Editing an antibody against a CBS domain-containing protein

The target is a CBS domain-containing protein from Bacillota. Its binding site centres on a loop region from Ile75 to Ile87, flanked by strand residues such as Val39 and Val47 and helix residues such as Asp98 and Glu102.

Target sequence: MNILVLLIPKSQVEFVEDTFTIRQTIEKMSHHHYSAIPVINGKGEYVGTIKEGDLLWYIKENCDLNYKNAEHICIKEINRIKDNIAINSRQTVEELLDLSMEQNFIPVVDDFNHFIGIVTRKSIIKYLIKNKN

Starting antibody Fv: VH: QVQLQQSGAELVKPGASVKLSCKASGYTFTSFYINWVRQRPEQGLEWIGWINPASGKTQYNEKFKGKATLTTDTSSSTAYMQLSRLTSEDSAVYFCARKESFNVEIYWGQGTLVTVSA VL: DIVMTQSPATLSVTPGDRVSLSCRASQSIVGYVHWYQQKSHESPRLLIKYRSQRASGIPSRFSGSGSGSDFTLSINSVEPEDVGVYYCQNVKSRAWTFGAGTKLELK

In silico complex, binder last:
Amino acid sequence: MNILVLLIPKSQVEFVEDTFTIRQTIEKMSHHHYSAIPVINGKGEYVGTIKEGDLLWYIKENCDLNYKNAEHICIKEINRIKDNIAINSRQTVEELLDLSMEQNFIPVVDDFNHFIGIVTRKSIIKYLIKNKN
Amino acid sequence: QVQLQQSGAELVKPGASVKLSCKASGYTFTSFYINWVRQRPEQGLEWIGWINPASGKTQYNEKFKGKATLTTDTSSSTAYMQLSRLTSEDSAVYFCARKESFNVEIYWGQGTLVTVSA
Amino acid sequence: DIVMTQSPATLSVTPGDRVSLSCRASQSIVGYVHWYQQKSHESPRLLIKYRSQRASGIPSRFSGSGSGSDFTLSINSVEPEDVGVYYCQNVKSRAWTFGAGTKLELK
């Protein structure tokens, strides 16, 4: 099975850029009810994932964060434990399914690490249901 | 550009202590943890611990608790590791290292050789 | 506390050989494994991130694969410059855990 069949393309995915502030990121995540959001750099490359837990960790370890300071602190200043692991369209369906057990969404990249979209657990389930009938 | 410049080689006697330094440049020092790693001759990499320069919080590999003490001086952008009660088993190269923000690549210092000899 | 076990300890090869280096985690770390190459008197260089993604500037002869706990670094045609020690690293947590390394040497 070609994993691109499961792709939710970049045009349908909310993401942030690595130059976003903490406030901009929180606002975008809360507006779309995301607990995690892909981060892309100026070249369109996938560079990581910001999770609500990363933001809470930053607040816990940096006592000066408040709403006004969040306007001035870039998300590149947030130390993250782990990012969602991306997959390339040439990787196996087995690898995709293994990641889906751990990650709510899987970033999909091309050979140059350009972000082209995501695969979600929901998109996998929808595909399997549709093809059983 | 990110650089981690470590202090020069140390020759010390058993039972002594030594304080190694790691001066950071090219980034906001308080934004990233500094990790310390030991590599003994003909052996692998051993993680010692990390320090968060923003808070002073640390985590140590259990093996190094009581042996290593990690501190920072934010005014000079310098991380320190004090090694106590040195023995010949502590002779090694000691690296400081920092994880890249949006890349998983590690920025390594050049290493500091510590030699413990009677 | 996750233990990373590498095998073999040493691998003697001839240029052009296809080789595989093994790394096993004591429990599942999903794809949170990195592979490094360390040449004599140098700091480690990142080869493979997150189990299978080649780092920037790394030749295509290097590849990574595996499951959630069993990982393989492959070199499909060894070159003399590939001599060195190869480490896997658990990156699922902030405590860095390295394997003991596999030494790659020429026959």

All structures and changes in binding described here are computed, and none has been checked by experiment. Residues are numbered sequentially along each chain. Each candidate is made from the best design so far, the incumbent, and compared with it.

What happens on changing light-chain Gly31 to Arg? The candidate ranks far worse than the starting design. This CDR-L1 glycine only grazes target Ile85, and the Arg variant yields no reliable structure. There may be too little room for a long side chain here.

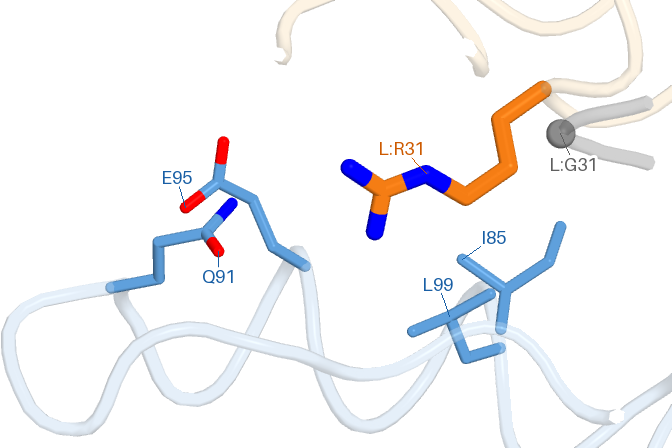
Light-chain Gly31 to Arg near target Ile85, Gln91, Glu95 and Leu99, with the old residue gray, the new one orange and the target's residues blue. Throughout, dashed lines are the polar contacts of just the one model drawn; some don't hold up in repeat predictions, and the text doesn't count them.

How does light-chain Tyr32 to Ile fare? It scores far below the incumbent. The CDR-L1 tyrosine rests against target Lys82 and Ile85 and hydrogen-bonds to the backbone of Asp83. The variant cannot be placed with confidence, but Ile has neither the ring nor the hydroxyl, which probably explains the drop.

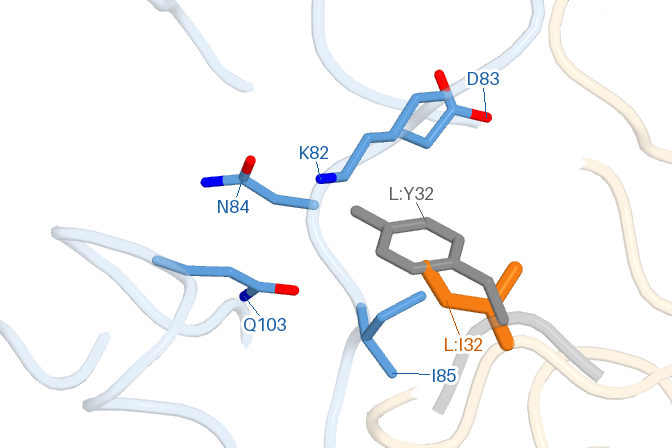
Light-chain Tyr32 to Ile beside target Lys82, Asp83 and Ile85.

What about heavy-chain Tyr33 to Val, in CDR-H1? Predicted affinity is about the same. Tyr hydrogen-bonds to target Glu61 and lies against Asn79, whereas Val merely brushes Asn79. Light-chain Arg94 gains contact with target Trp57, so the lost interactions may be minor or offset. The incumbent stays.

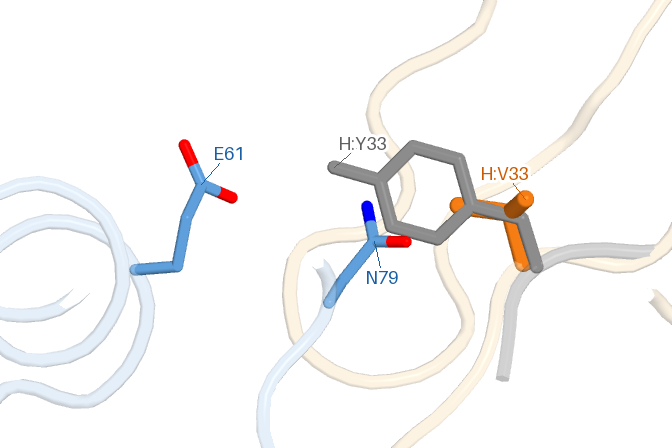
Heavy-chain Tyr33 to Val with target Glu61 and Asn79.

Where does heavy-chain Ser31 to Asp rank? It ranks lower. This CDR-H1 serine touches target Glu77 and hydrogen-bonds to it. Asp keeps the touch but replaces the bond with a negative charge beside another, so repulsion is a likely cause. A new hydrogen bond from light-chain Arg94 to the backbone of target Asn79 does not make up the difference.

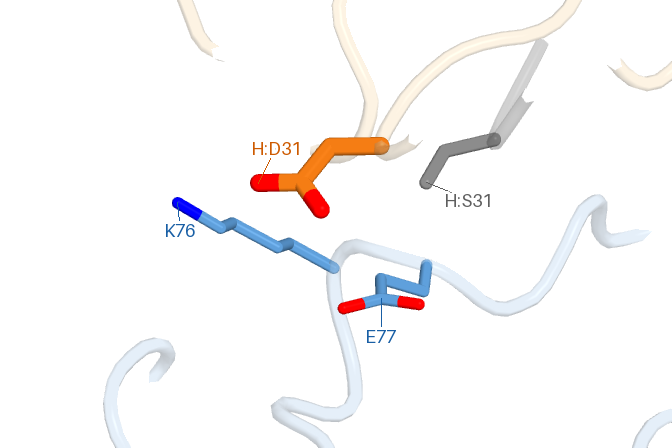
Heavy-chain Ser31 to Asp beside target Lys76 and Glu77.

What follows from pairing heavy-chain Ser101 to Tyr with light-chain Tyr50 to Val? Predicted affinity is far lower. In the incumbent, Ser101 of CDR-H3 touches target Lys76 and hydrogen-bonds to its backbone, while its own backbone bonds to target Arg80. Tyr50 of CDR-L2 leans on target Ile85. With no trustworthy model of the variant and both edits made together, neither can be singled out.

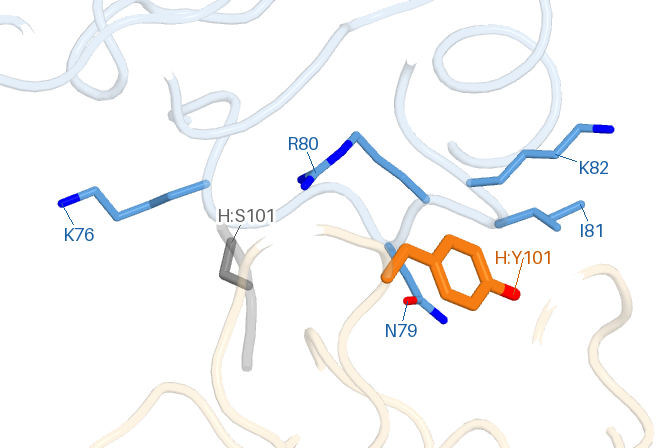
Heavy-chain Ser101 to Tyr, laid onto the earlier design's pose, near target Lys76, Asn79 and Arg80.

How does heavy-chain Phe102 to Trp with light-chain Tyr32 to Leu compare? This candidate ranks far worse. Phe102 of CDR-H3 nestles among target Val39, Val47 and Ile75, also touching Asp18, Lys76 and Arg80. The variant's placement is uncertain. Trp may overfill this partly hydrophobic pocket, and Leu cannot supply the tyrosine's hydrogen bond to target Asp83; either could be responsible.

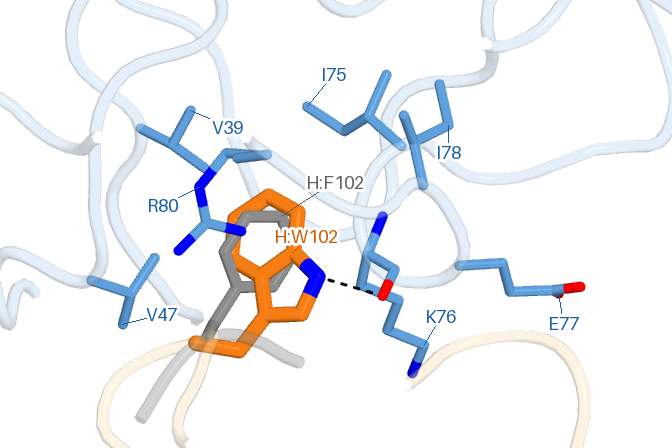
Heavy-chain Phe102 to Trp among target Val39, Val47, Ile75 and Arg80.

What comes of light-chain Arg51 to Tyr together with light-chain Ser93 to Asp? The pair scores above the incumbent, and both edits are carried forward. In CDR-L2, position 51 trades a salt bridge with target Asp98 for packing against Ile85, and neighbouring light-chain Tyr50 gains a hydrogen bond to target Asp83. In CDR-L3, Ser93 only skimmed target Ile81, and Asp makes no lasting contact. Covering a hydrophobic side chain with a ring may be worth more than the salt bridge, though neither edit is tested alone.

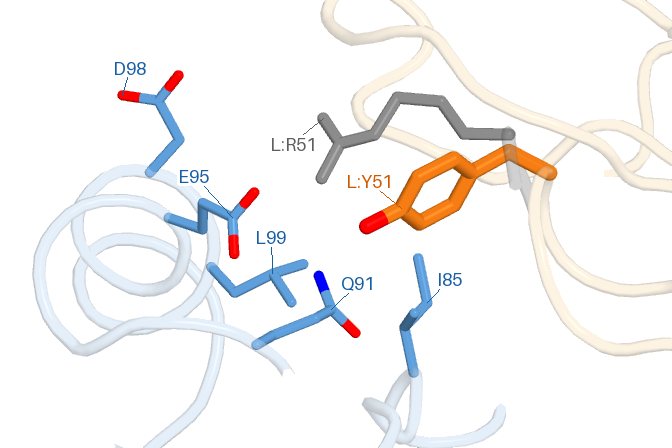
Light-chain Arg51 to Tyr near target Ile85, Glu95 and Asp98.

What is the effect of heavy-chain Ser31 to Asp plus heavy-chain Ser101 to Gly? It ranks worse than the new incumbent. Asp31 gives up the serine's hydrogen bonds to target Glu77 and Asn79. Gly101 retains the backbone bond to target Arg80 but loses Lys76, and heavy-chain Phe102 leaves target Asp18. These losses seem to outweigh new contacts between light-chain Tyr51 and target Glu95.

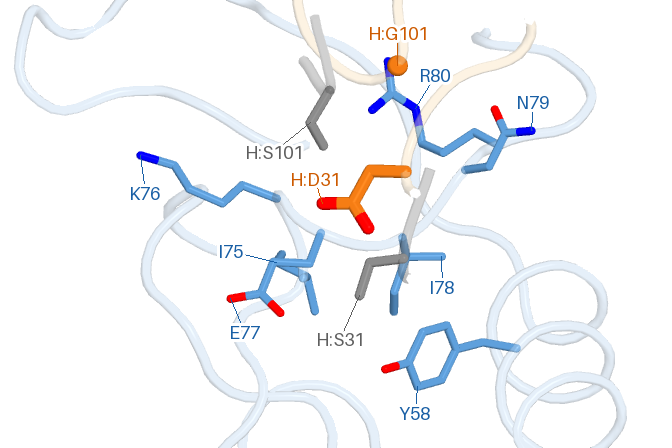
Heavy-chain Ser101 to Gly and Ser31 to Asp with target Lys76, Glu77, Asn79 and Arg80.

How does heavy-chain Ser31 to Asn do? It scores about level with the incumbent, which is kept. Asn touches target Tyr58 and Glu77, hydrogen-bonding to the former and to the backbone of the latter. These bonds replace those that Ser made to target Glu77 and Asn79, apparently an even exchange.

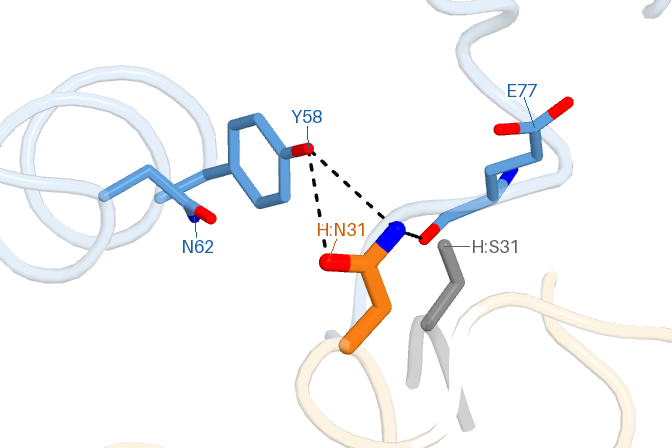
Heavy-chain Ser31 to Asn near target Tyr58, Asn62 and Glu77.

And heavy-chain Ser101 to Trp? Predicted affinity is higher, and this candidate becomes the incumbent. Trp gives up target Lys76 but lies along Glu77, Ile78 and Asn79, keeping the backbone bond to Arg80. Heavy-chain Phe102 now reaches target Gly48, and heavy-chain Asn103 forms a backbone-to-backbone hydrogen bond with target Val47. The broad ring and the closer seating of CDR-H3 plausibly outweigh what is lost: the bond from heavy-chain Asn52 to target Glu61, and the contact of Phe102 with target Asp18.

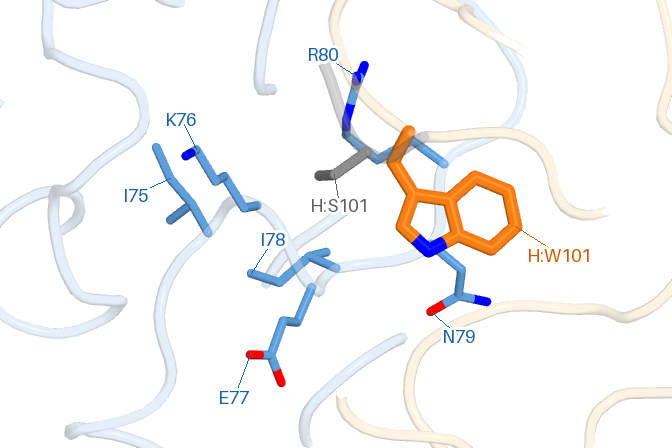
Heavy-chain Ser101 to Trp alongside target residues Ile75 through Arg80.

What does heavy-chain Ser31 to Asn do with Trp101 in place? Now it ranks far lower. Asn touches target Glu77 without the serine's hydrogen bond, and CDR-H3 loses its new Gly48 contact and Val47 backbone bond on the target. An edit that was neutral has become costly, perhaps because Trp101 also lies against Glu77 and leaves Asn less freedom to adjust.

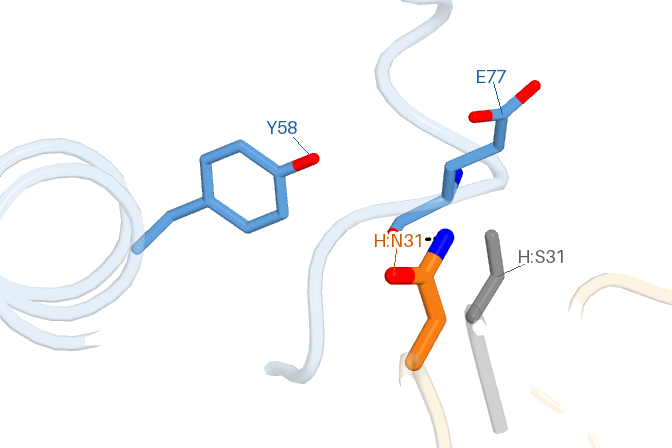
Heavy-chain Ser31 to Asn with target Tyr58 and Glu77.

What if heavy-chain Ser31 to Asn is combined with heavy-chain Val104 to Asn? The result scores far below the incumbent. Asn31 does hydrogen-bond to target Tyr58 and Glu77, and heavy-chain Asn52 regains target Glu61. Position 104 of CDR-H3 remains at the fringe, near target Asp83 and now Val47. However, heavy-chain Phe102 loses target Val39, Gly48 and Ile75, which suggests that added polar contacts cannot repay a poorly filled pocket.

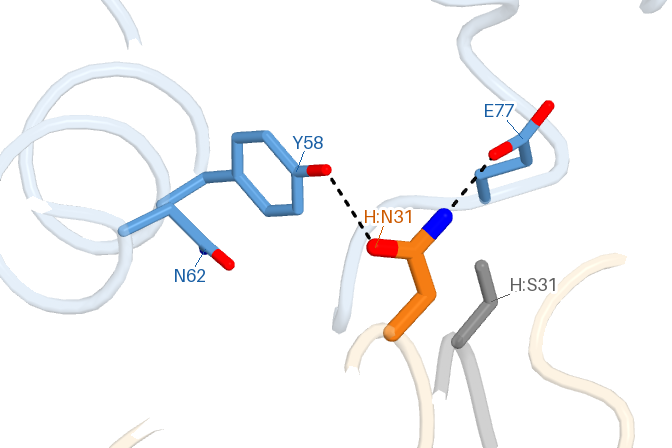
Heavy-chain Ser31 to Asn beside target Tyr58, Asn62 and Glu77.

Where do heavy-chain Trp101 to Gln and light-chain Lys49 to Asn leave the design? It ranks worse. Gln keeps target Asn79 and the backbone bond to Arg80, but no longer covers Glu77 or Ile78. Target Glu77 also loses its bond to heavy-chain Ser31 and its contact with heavy-chain Phe32, while Phe102 slips off target Gly48. The framework Lys49 had only glancing contact with target Tyr46 and Asn113, which Asn lacks, so the missing ring is the likelier cause, though it is not isolated.

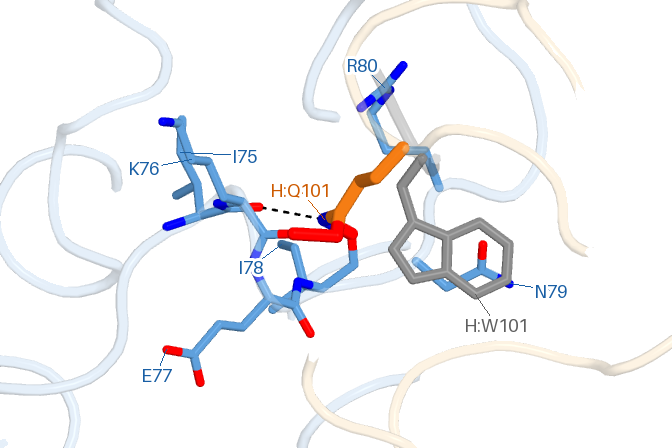
Heavy-chain Trp101 to Gln near target Glu77, Ile78, Asn79 and Arg80.

How does light-chain Gly31 to Ile fare alongside light-chain Asp93 to Phe? Predicted affinity is far lower. The original residues scarcely reach target Ile85 and Ile81, respectively, and no dependable structure emerges, so contacts do not explain the result. Crowding at position 31 would fit the earlier Arg candidate, but Phe93 may also contribute.

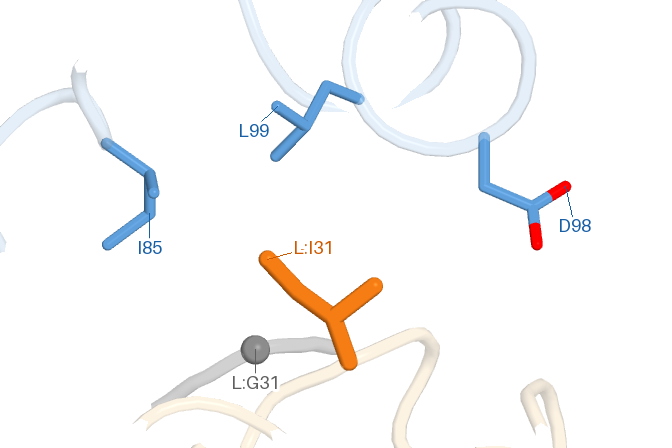
Light-chain Gly31 to Ile near target Ile85, Asp98 and Leu99.

What about heavy-chain Ser31 to His with light-chain Arg94 to Lys? This candidate scores below the incumbent. His preserves the packing and hydrogen bond with target Glu77, and Lys in CDR-L3 still rests on target Ile81, so the edited residues' contacts offer no explanation. Heavy-chain Phe102 regains target Asp18 while heavy-chain Asn103 loses its backbone bond to target Val47, hinting at a shift in CDR-H3.

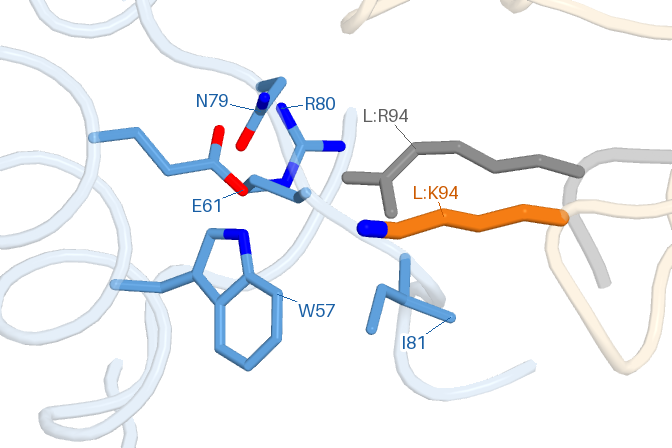
Light-chain Arg94 to Lys with target Trp57, Glu61 and Ile81.

The best design carries light-chain Arg51 to Tyr, light-chain Ser93 to Asp and heavy-chain Ser101 to Trp. It ranks far better than the start, and its interface is predicted with moderate confidence.

Final sequence: VH: QVQLQQSGAELVKPGASVKLSCKASGYTFTSFYINWVRQRPEQGLEWIGWINPASGKTQYNEKFKGKATLTTDTSSSTAYMQLSRLTSEDSAVYFCARKEWFNVEIYWGQGTLVTVSA VL: DIVMTQSPATLSVTPGDRVSLSCRASQSIVGYVHWYQQKSHESPRLLIKYYSQRASGIPSRFSGSGSGSDFTLSINSVEPEDVGVYYCQNVKDRAWTFGAGTKLELK

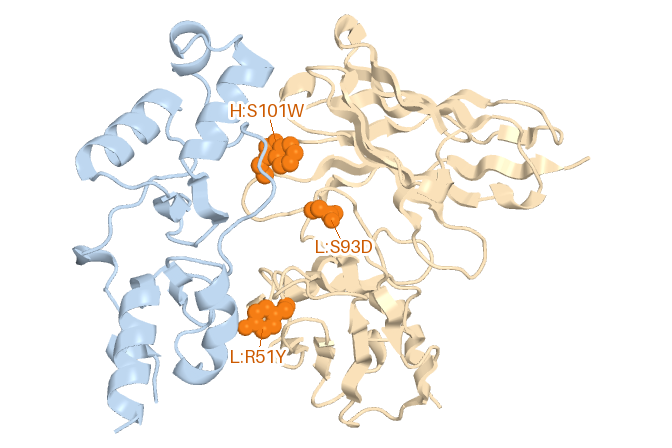
The whole final complex, with the target pale blue, the binder pale orange and the side chains that differ from the start as orange spheres.

The predictions favor aromatic side chains along the target's loop. On the heavy chain, that means Trp101 across target Glu77 to Asn79, Phe102 in the pocket by target Val39, Val47 and Ile75, and the Asn103 backbone paired with target Val47. A small, neutral hydrogen-bond donor, Ser, suits heavy-chain position 31 beside target Glu77, while heavy-chain position 33 tolerates Val in the starting design. On the light chain, the predictions favor Tyr32, Tyr50 and Tyr51 around target Ile85, with Tyr32 and Tyr50 also hydrogen-bonding to target Asp83.

They disfavor bulk at light-chain position 31, an aliphatic replacement for light-chain Tyr32, and a negative charge at heavy-chain position 31 or, once Trp101 is present, a larger residue there. Edits that unseat heavy-chain Phe102 are also predicted to do poorly, even when they add hydrogen bonds elsewhere.